Antibody side chains at a charged site on a HicB-like antitoxin

This site asks a binder to handle charge and grease side by side. A helix presents acidic residues and an arginine around a small nonpolar patch, while nearby strands add polar side chains and exposed backbone. The target is a bacterial protein containing a HicB-like antitoxin domain, and the binder is an antibody Fv. All structures and binding effects here are predicted by computation, and none has been measured.

Target sequence: MLKNLDRVKVVLKNGEDGYILAECPSIPGCRSQGKTRAEAITNIREAAELCLDVRRGEGWPLFEEPHTPIDPRADVIELEL

Starting design: VH: EVQLVQSGAEVKKPGESLKISCKGSGYDFDTYNIGWVRQMPGKGLEWMGIILPFNDMSRYSPSFQGQVTISADKSITTAYLQWSSLKASDTAMYYCARTNGGGALGYWGQGTLVTVSS VL: DIVMTQTPLSSPVTLGQPASISCRSSQSLLYSEDTNLLSWLQQRPGQPPRLLIYDASNRDSGVPDRFSGSGAGTDFTLKISRVEAEDVGVYYCMQHLRLPRTFGGGTKVEIK

Modelled complex:
């Protein structure tokens, strides 16, 4: 079962007013946020699932090259989708 | 504290348009998926579709694709379900629900009864 | 689409006795090594649905511990250890592994 899941990188950043911003650099428009790191991770998973499902249904590439290289010092995690 | 409050019951005739609402409060509206669920009288639950208000991406069940429109207005933290031309078979209870963050439907509106008859 | 099949359709039970509801999916709901994306909902008469169990076995906040979920892969069970009058209603399973989400057909629990 593990081989059927997509893996994506998520970049987490501190945002305004104490929010944590989350983005999937390889999925255009896939951004979210949360009041905590854990919440931001949960929310970006939901956003990524929807974005990928829409892209799959439209026949678009699931992933695209990021606009900007990921900062090697950034807070980065991997999610299984 | 999380609340989803739906617009009131509707009585309509076939062919009329309708837009019902689901106002969310007590959470960051933009960042959680909102789903719509139909329950025809005496029947089970049917998943209609889902929207992420942050980017307006939506996905419909095949049975509802092209039959309804799901949308959101982030400025008033409200999701919508809309028909351009109602049919008598659209008579049902309609629920909005917000996910718990992992995809389960953790928070539910009170329902909007839509009755379509001549 | 993932098809969800519930049994039984109706479960008349004596007050204070256990109830068990089965849900089977047409595909495995395993997301990772140990997380199954299956939830259980309760709908009391005249009320909206309420989340009871998420991820197969986790009770939602405020759900009494007489409700428990178990199972993995394609076979899942909701148990009520001692049915109370307030447990009358229809119970649904729902998968949240794939879009579109899909529900089971429901199981009516009633006191006999």
């Amino acid at each position: 079962m593990l081989k059927n899941l997509d893996r994506v990188k998520v970049v987490l950043k501190n945002g305004e007013d104490g929010y944590i911003l989350a983005e999937c650099p390889s999925i255009p428009g896939c951004r979210s946020q949360g009041k905590t790191r854990a919440e931001a991770i949960t929310n970006i998973r939901e956003a990524a699932e929807l974005c990928l499902d829409v892209r799959r249904g439209e026949g678009w590439p699931l992933f695209e090259e990021p606009h900007t290289p990921i900062d090697p010092r950034a807070d980065v995690i991997e999610l299984e989708l | 504290e999380v609340q989803l409050v739906q617009s009131g019951a509707e009585v309509k005739k076939p062919g009329e348009s309708l837009k019902i609402s689901c106002k969310g409060s007590g959470y960051d509206f933009d960042t959680y998926n909102i789903g719509w669920v139909r329950q025809m009288p005496g029947k089970g639950l049917e998943w209609m579709g889902i929207i992420l208000p942050f980017n307006d991406m939506s996905r419909y069940s095949p049975s509802f694709q092209g039959q309804v429109t799901i949308s959101a207005d982030k400025s008033i933290t409200t999701a919508y379900l809309q028909w351009s031309s109602l049919k008598a078979s659209d008579t049902a209870m309609y629920y909005c629900a917000r996910t718990n963050g992992g995809g389960a439907l953790g928070y539910w509106g009170q329902g909007t009864l839509v009755t379509v008859s001549s | 689409d993932i098809v969800m099949t519930q049994t039984p359709l109706s479960s008349p039970v004596t007050l204070g006795q256990p109830a068990s509801i089965s849900c089977r999916s047409s595909q495995s709901l395993l997301y990772s090594e140990d997380t199954n994306l299956l939830s259980w909902l309760q709908q009391r008469p005249g009320q909206p649905p309420r989340l009871l169990i998420y991820d197969a076995s986790n009770r939602d906040s405020g759900v009494p511990d007489r409700f428990s979920g178990s199972g993995a892969g394609t076979d899942f069970t909701l148990k009520i250890s001692r049915v109370e009058a307030e447990d009358v209603g229809v119970y649904y399973c729902m998968q949240h592994l794939r879009l579109p989400r899909t529900f089971g057909g429901g199981t009516k629990v009633e006191i006999k």

Binder residues carry H: for the heavy chain or L: for the light chain, and target residues have no prefix. Numbering is sequential along each chain. Each mutant is built on, and compared with, the best design so far.

With L to F at position L:37, predicted binding is about unchanged. The CDR-L1 leucine only grazes R45, whereas phenylalanine rests against it. The closer contact brings no evident benefit, and leucine stays.

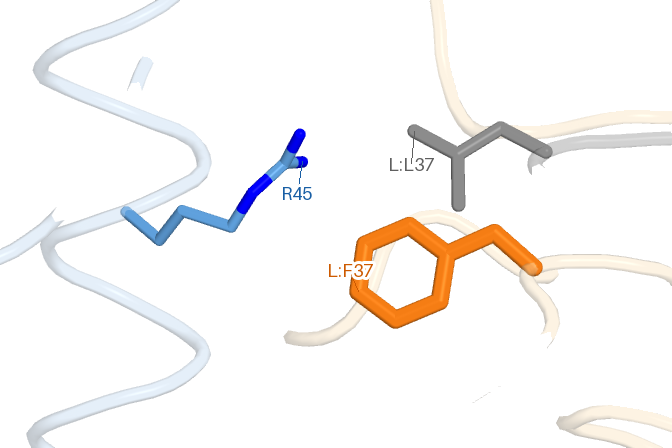
L to F at position L:37 beside R45, with the old side chain gray, the new one orange and target residues blue. Each close-up shows one of several predicted models, with close polar atoms joined by dashes; the text counts only contacts that most of the models share.

Changing L to R at position L:97 is predicted to strengthen binding, and this mutant becomes the best design so far. The CDR-L3 leucine hardly reaches E49, and the arginine lies near R45, another positive charge. That pairing would normally repel, so it does not explain the gain.

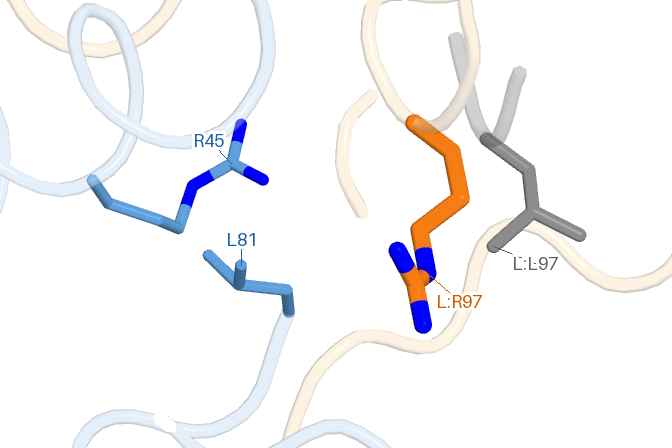
L to R at position L:97, with R45 and L81.

The next mutant pairs N to I at position H:55 with T to K at position H:99. Predicted affinity rises, and both carry forward. In CDR-H2, H:55 trades a hydrogen bond to the G29 backbone for packing against R31. In CDR-H3, lysine replaces threonine's hydrogen bond to E46 with a salt bridge and also hydrogen-bonds to N43. CDR-H1 gains contacts with Y19, Q33 and E39 as well. Neither substitution can be credited alone.

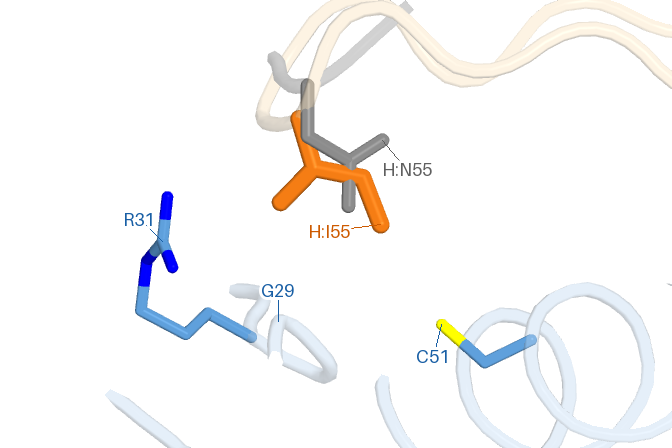
N to I at position H:55 near G29, R31 and C51, with the old binder laid onto the new pose.

F to L at position H:54 leaves predicted affinity about level and is not kept. The CDR-H2 ring spans R31, S32 and Q33 on a target strand, while leucine packs against S32 alone. A smaller nonpolar group appears sufficient here.

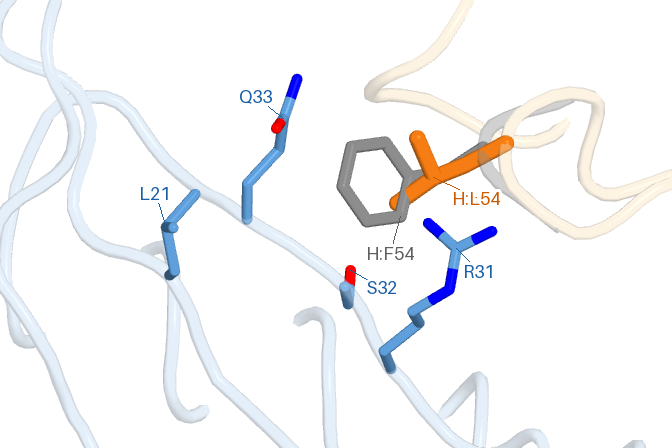
F to L at position H:54, with L21, R31, S32 and Q33.

With M to W at position H:57, predicted binding is much weaker, so methionine stays. Its flexible chain covers L50, C51 and V54, the helix's nonpolar patch. Tryptophan loses L50, and packing also disappears between H:D28 and Y19, H:F54 and Q33, and H:I55 and R31. The rigid, bulky ring probably shifts the surrounding interface.

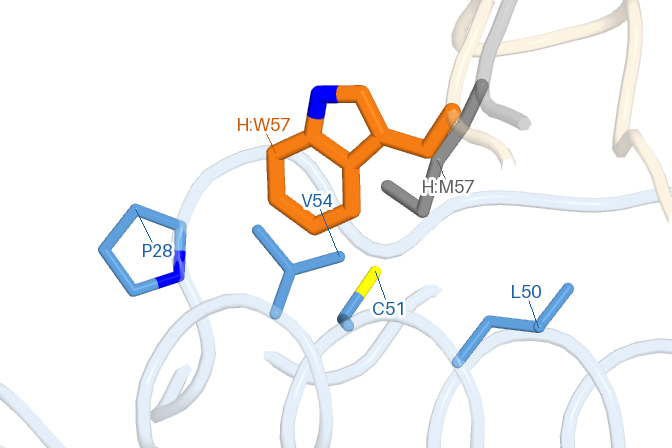
M to W at position H:57, with P28, L50, C51 and V54.

R to A at position L:98 makes little difference to predicted binding and is set aside. Arginine only brushes E49 and L81, and alanine still brushes E49, suggesting that this side chain contributes little.

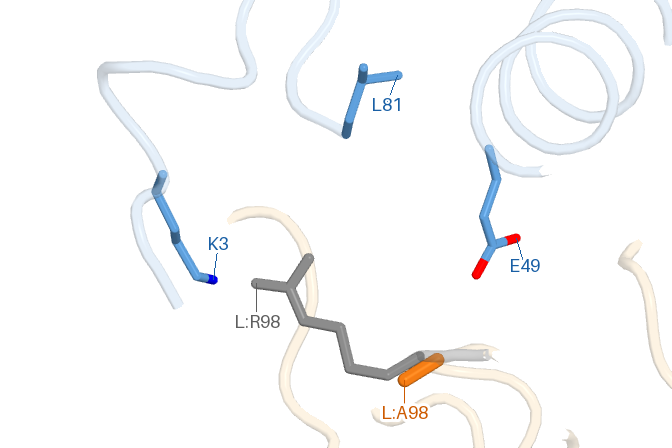
R to A at position L:98, with K3, E49 and L81.

A mutant combining D to S at position H:28, G to A at position H:102 and S to G at position L:32 is expected to be a stronger binder, and all three are kept. H:28 still lies against Y19 but gives up its hydrogen bond to Q33. H:102 remains at the fringe of T42, and L:32 retains its backbone hydrogen bond to E80. Removing a negative charge might suit this acid-rich site, but the contacts do not account for the improvement.

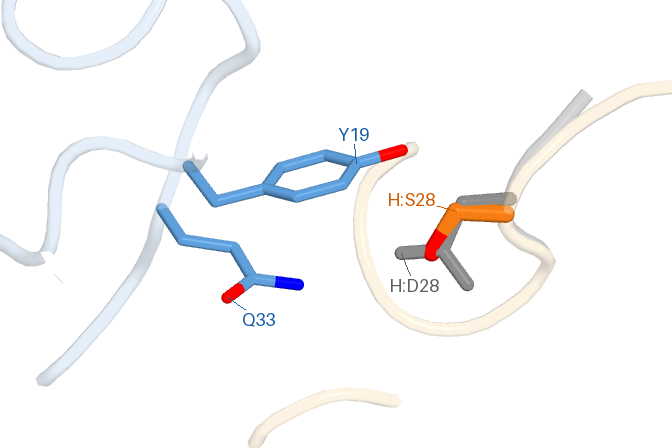
D to S at position H:28, with Y19 and Q33.

I to Q at position H:55, M to V at position H:57 and R to V at position L:98 come together. Predicted affinity falls sharply, and none is kept. Glutamine exchanges packing on R31 for a hydrogen bond to the G29 backbone. H:V57 reaches V54 but not L50 or C51, and L:98 loses a hydrogen bond that the arginine now makes to the L81 backbone. H:F54 also lifts off S32 and Q33. Thinner CDR-H2 packing is a plausible cause, though the effects cannot be separated.

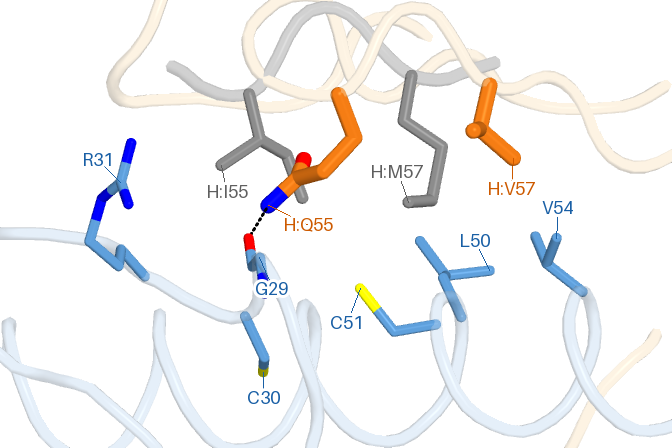
I to Q at position H:55 and M to V at position H:57, with G29, R31, L50, C51 and V54.

After A to S at position H:102, predicted binding is much the same. Either side chain only skims T42, and the hydroxyl finds no target partner. Alanine remains.

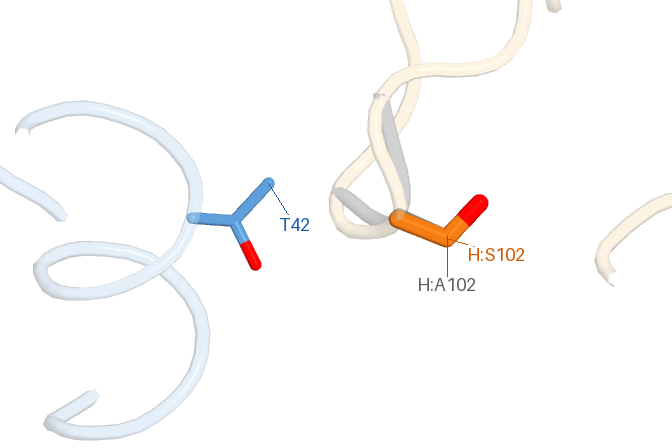
A to S at position H:102, with T42.

F to D at position H:54 is predicted to weaken binding and is dropped. Aspartate makes a salt bridge and a backbone hydrogen bond with R31, but the packing along R31, S32 and Q33 goes. H:T31 also loses Y19, and L:R101 its salt bridge to E46. Since leucine is tolerated, nonpolar cover seems worth more here than a charge pair.

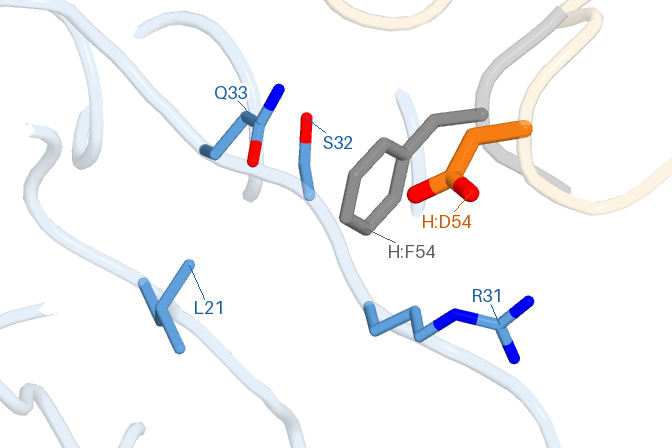
F to D at position H:54, with L21, R31, S32 and Q33.

With T to S at position H:31, predicted affinity falls, and threonine stays. Serine preserves the hydrogen bond to Q33 and the backbone bond to N43, but no longer packs against Y19 and Q33. The residues differ by a methyl group, which probably fills useful space against the strands.

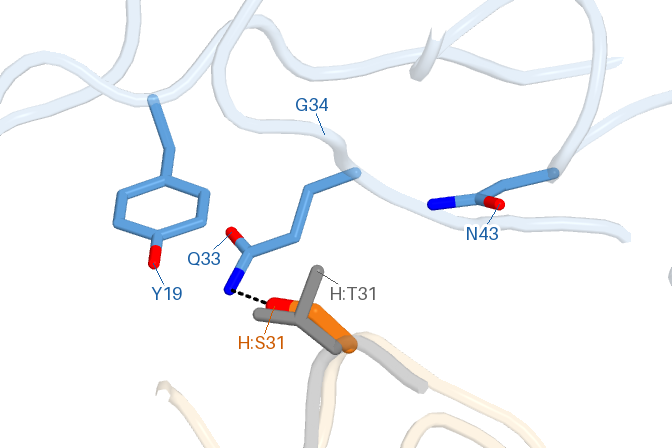
T to S at position H:31, with Y19, Q33, G34 and N43.

K to T at position H:99 restores the starting residue. Predicted binding is stronger, making this the best design so far. The salt bridge to E46 gives way to a glancing contact, while the H:G101 backbone gains a hydrogen bond to T42. The shorter residue may let CDR-H3 settle better. This also suggests that the earlier paired gain owes more to H:I55, although the surrounding sequence has since changed.

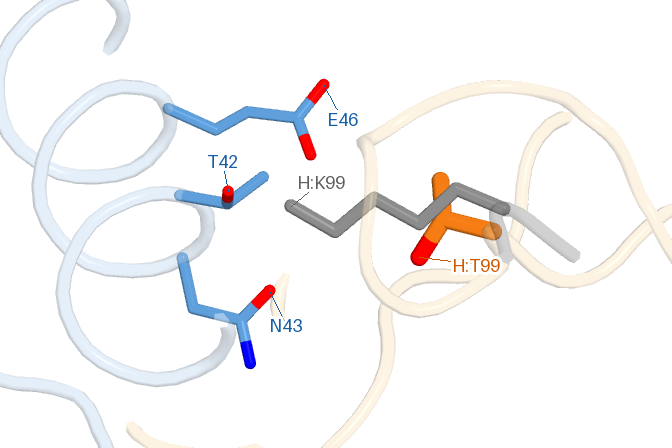
K to T at position H:99, with T42, N43 and E46.

The mutant with Y to H at position H:32, Y to M at position L:31 and R to V at position L:98 is expected to be a far weaker binder and is discarded. Histidine still packs against E39, and methionine against R45 and E80, but the tyrosines' hydrogen bonds to E39 and the E80 backbone vanish. Valine removes a positive charge near R45. Because L:98 tolerates alanine, suspicion falls on the tyrosine replacements, without singling out either.

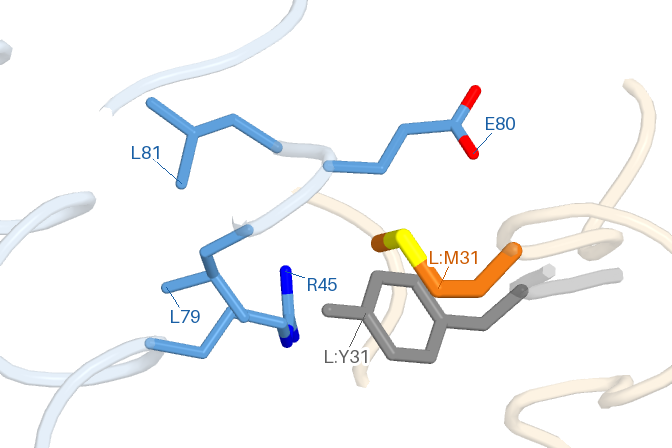
Y to M at position L:31, with R45, L79, E80 and L81.

For G to S at position H:101, predicted affinity holds roughly steady. The backbone hydrogen bond to T42 survives, and serine adds contact with E39 to no clear advantage. Glycine is retained.

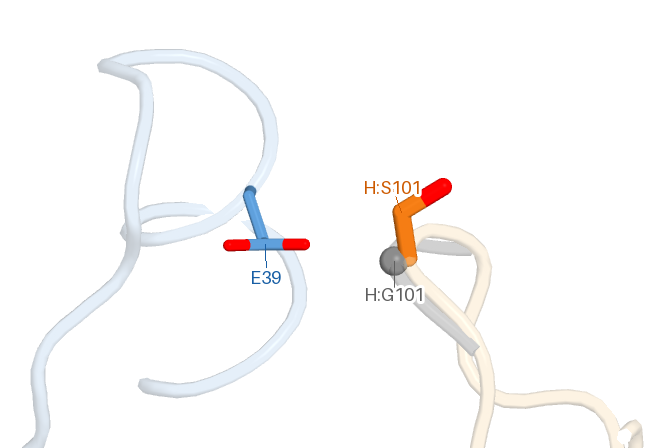
G to S at position H:101, with E39.

Y to N at position H:32 makes predicted binding weaker, so tyrosine remains. Asparagine still hydrogen-bonds to E39 but does not pack against it. The ring's surface apparently matters in its own right.

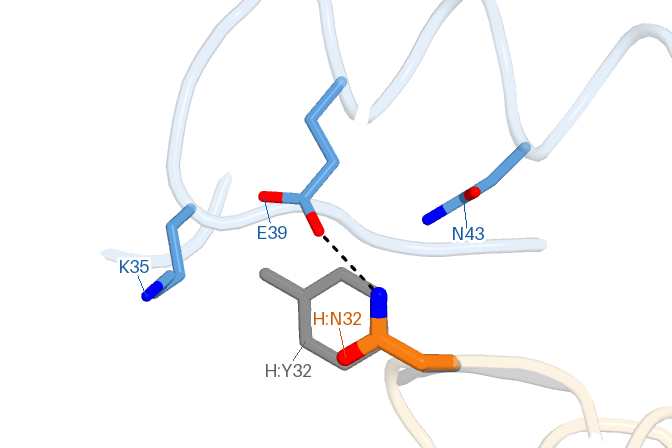
Y to N at position H:32, with K35, E39 and N43.

Together, G to L at position H:101 and L to F at position L:99 are predicted to weaken binding, and neither is adopted. H:L101 keeps the backbone bond to T42 and adds packing against E39, much as serine does. At L:99, leucine lies across E49, L50 and D53, whereas phenylalanine finds no lasting contact. Heavy-chain contacts with E46, L50 and C51 are lost too. A poorly fitting ring is the likelier cause, but it is not tested alone.

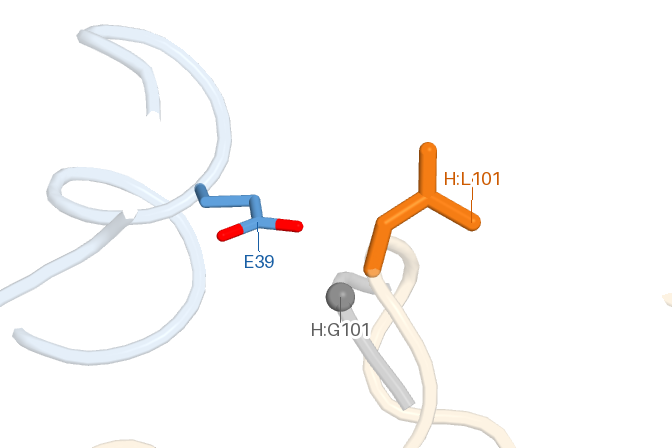
G to L at position H:101, with E39.

When L to Y at position H:52 accompanies L to V at position L:99, predicted affinity falls, and both leucines stay. Tyrosine keeps A47, reaches S32 and hydrogen-bonds to the Q33 backbone, but leaves L50. Valine also loses L50 and scarcely meets E49 and D53. With H:I50 parting from L50 as well, uncovering that target leucine may outweigh the new strand contacts.

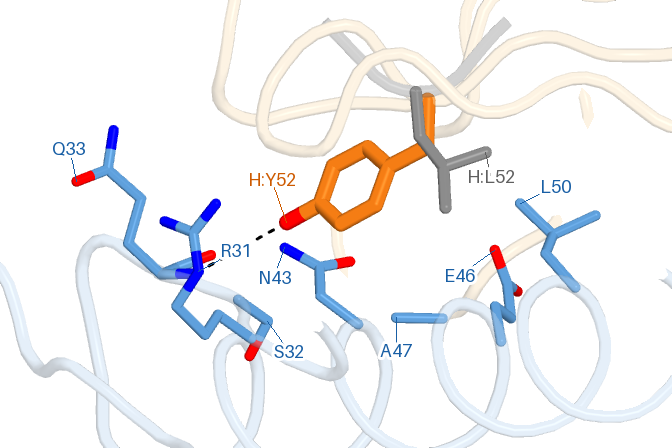
L to Y at position H:52, with S32, Q33, A47 and L50 among the target residues.

R to W at position H:59, R to S at position L:98 and R to N at position L:101 give a mutant whose predicted binding is weaker, and the arginines are retained. Tryptophan still packs against L50 and D53, but loses V54 and replaces the D53 salt bridge with a hydrogen bond. L:N101 has no stable contact where arginine bridges E46 and E49. Serine removes a like charge near R45, but the lost salt bridges and reduced packing along the helix probably cost more.

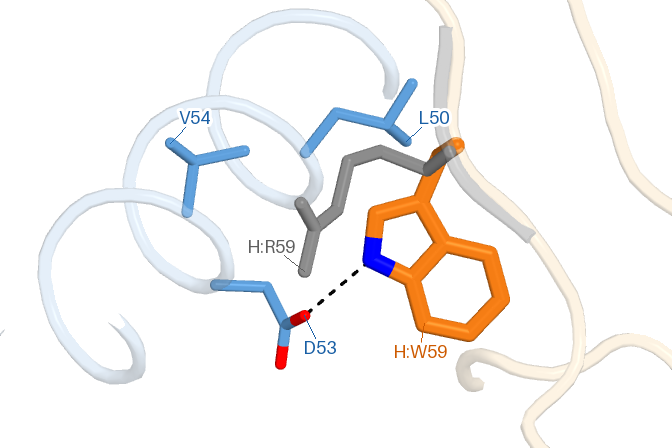
R to W at position H:59, with L50, D53 and V54.

The best design overall is the one produced by restoring H:T99, and its predicted binding is far stronger than that of the start. It differs from the start in carrying H:S28, H:I55, H:A102, L:G32 and L:R97. In its confidently modelled interface, L:R97 forms a salt bridge with E80 and a hydrogen bond to the L81 backbone, which may offset its closeness to R45.

Final design: VH: EVQLVQSGAEVKKPGESLKISCKGSGYSFDTYNIGWVRQMPGKGLEWMGIILPFIDMSRYSPSFQGQVTISADKSITTAYLQWSSLKASDTAMYYCARTNGAGALGYWGQGTLVTVSS VL: DIVMTQTPLSSPVTLGQPASISCRSSQSLLYGEDTNLLSWLQQRPGQPPRLLIYDASNRDSGVPDRFSGSGAGTDFTLKISRVEAEDVGVYYCMQHRRLPRTFGGGTKVEIK

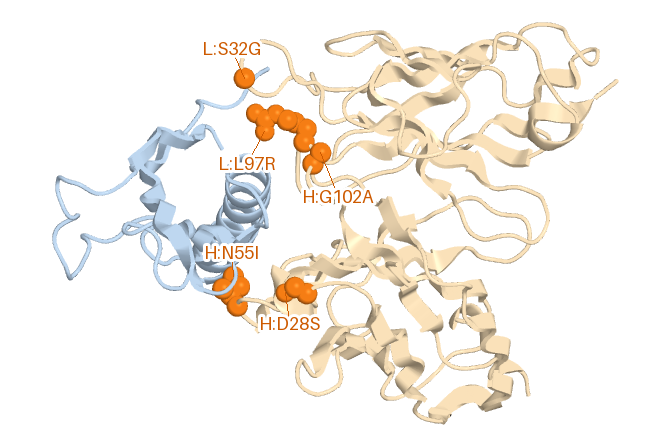
The final complex, with the target pale blue, the binder pale orange and side chains that differ from the start as orange spheres.

The predictions favor closely fitted aliphatic side chains over the helix patch of A47, L50, C51 and V54: methionine at H:57 and leucines at H:52 and L:99. Along the strands, they favor phenylalanine or leucine at H:54, isoleucine at H:55 and threonine at H:31. Around that core, the preferred design uses tyrosines at H:32 and L:31 to both pack and hydrogen-bond, and arginines at H:59, L:101 and L:97 to meet the target's acids. Support for H:52, H:55, H:59, L:31, L:99 and L:101 comes only from combined substitutions and is less certain. L:37, L:98, H:101 and H:102 show some latitude.

The predictions argue against tryptophan at H:57, an acid at H:54, and trimming H:31 or H:32 to a residue that keeps only the hydrogen bonding. They also prefer threonine to lysine at H:99, so an added salt bridge should be weighed against the packing and backbone contacts it may displace.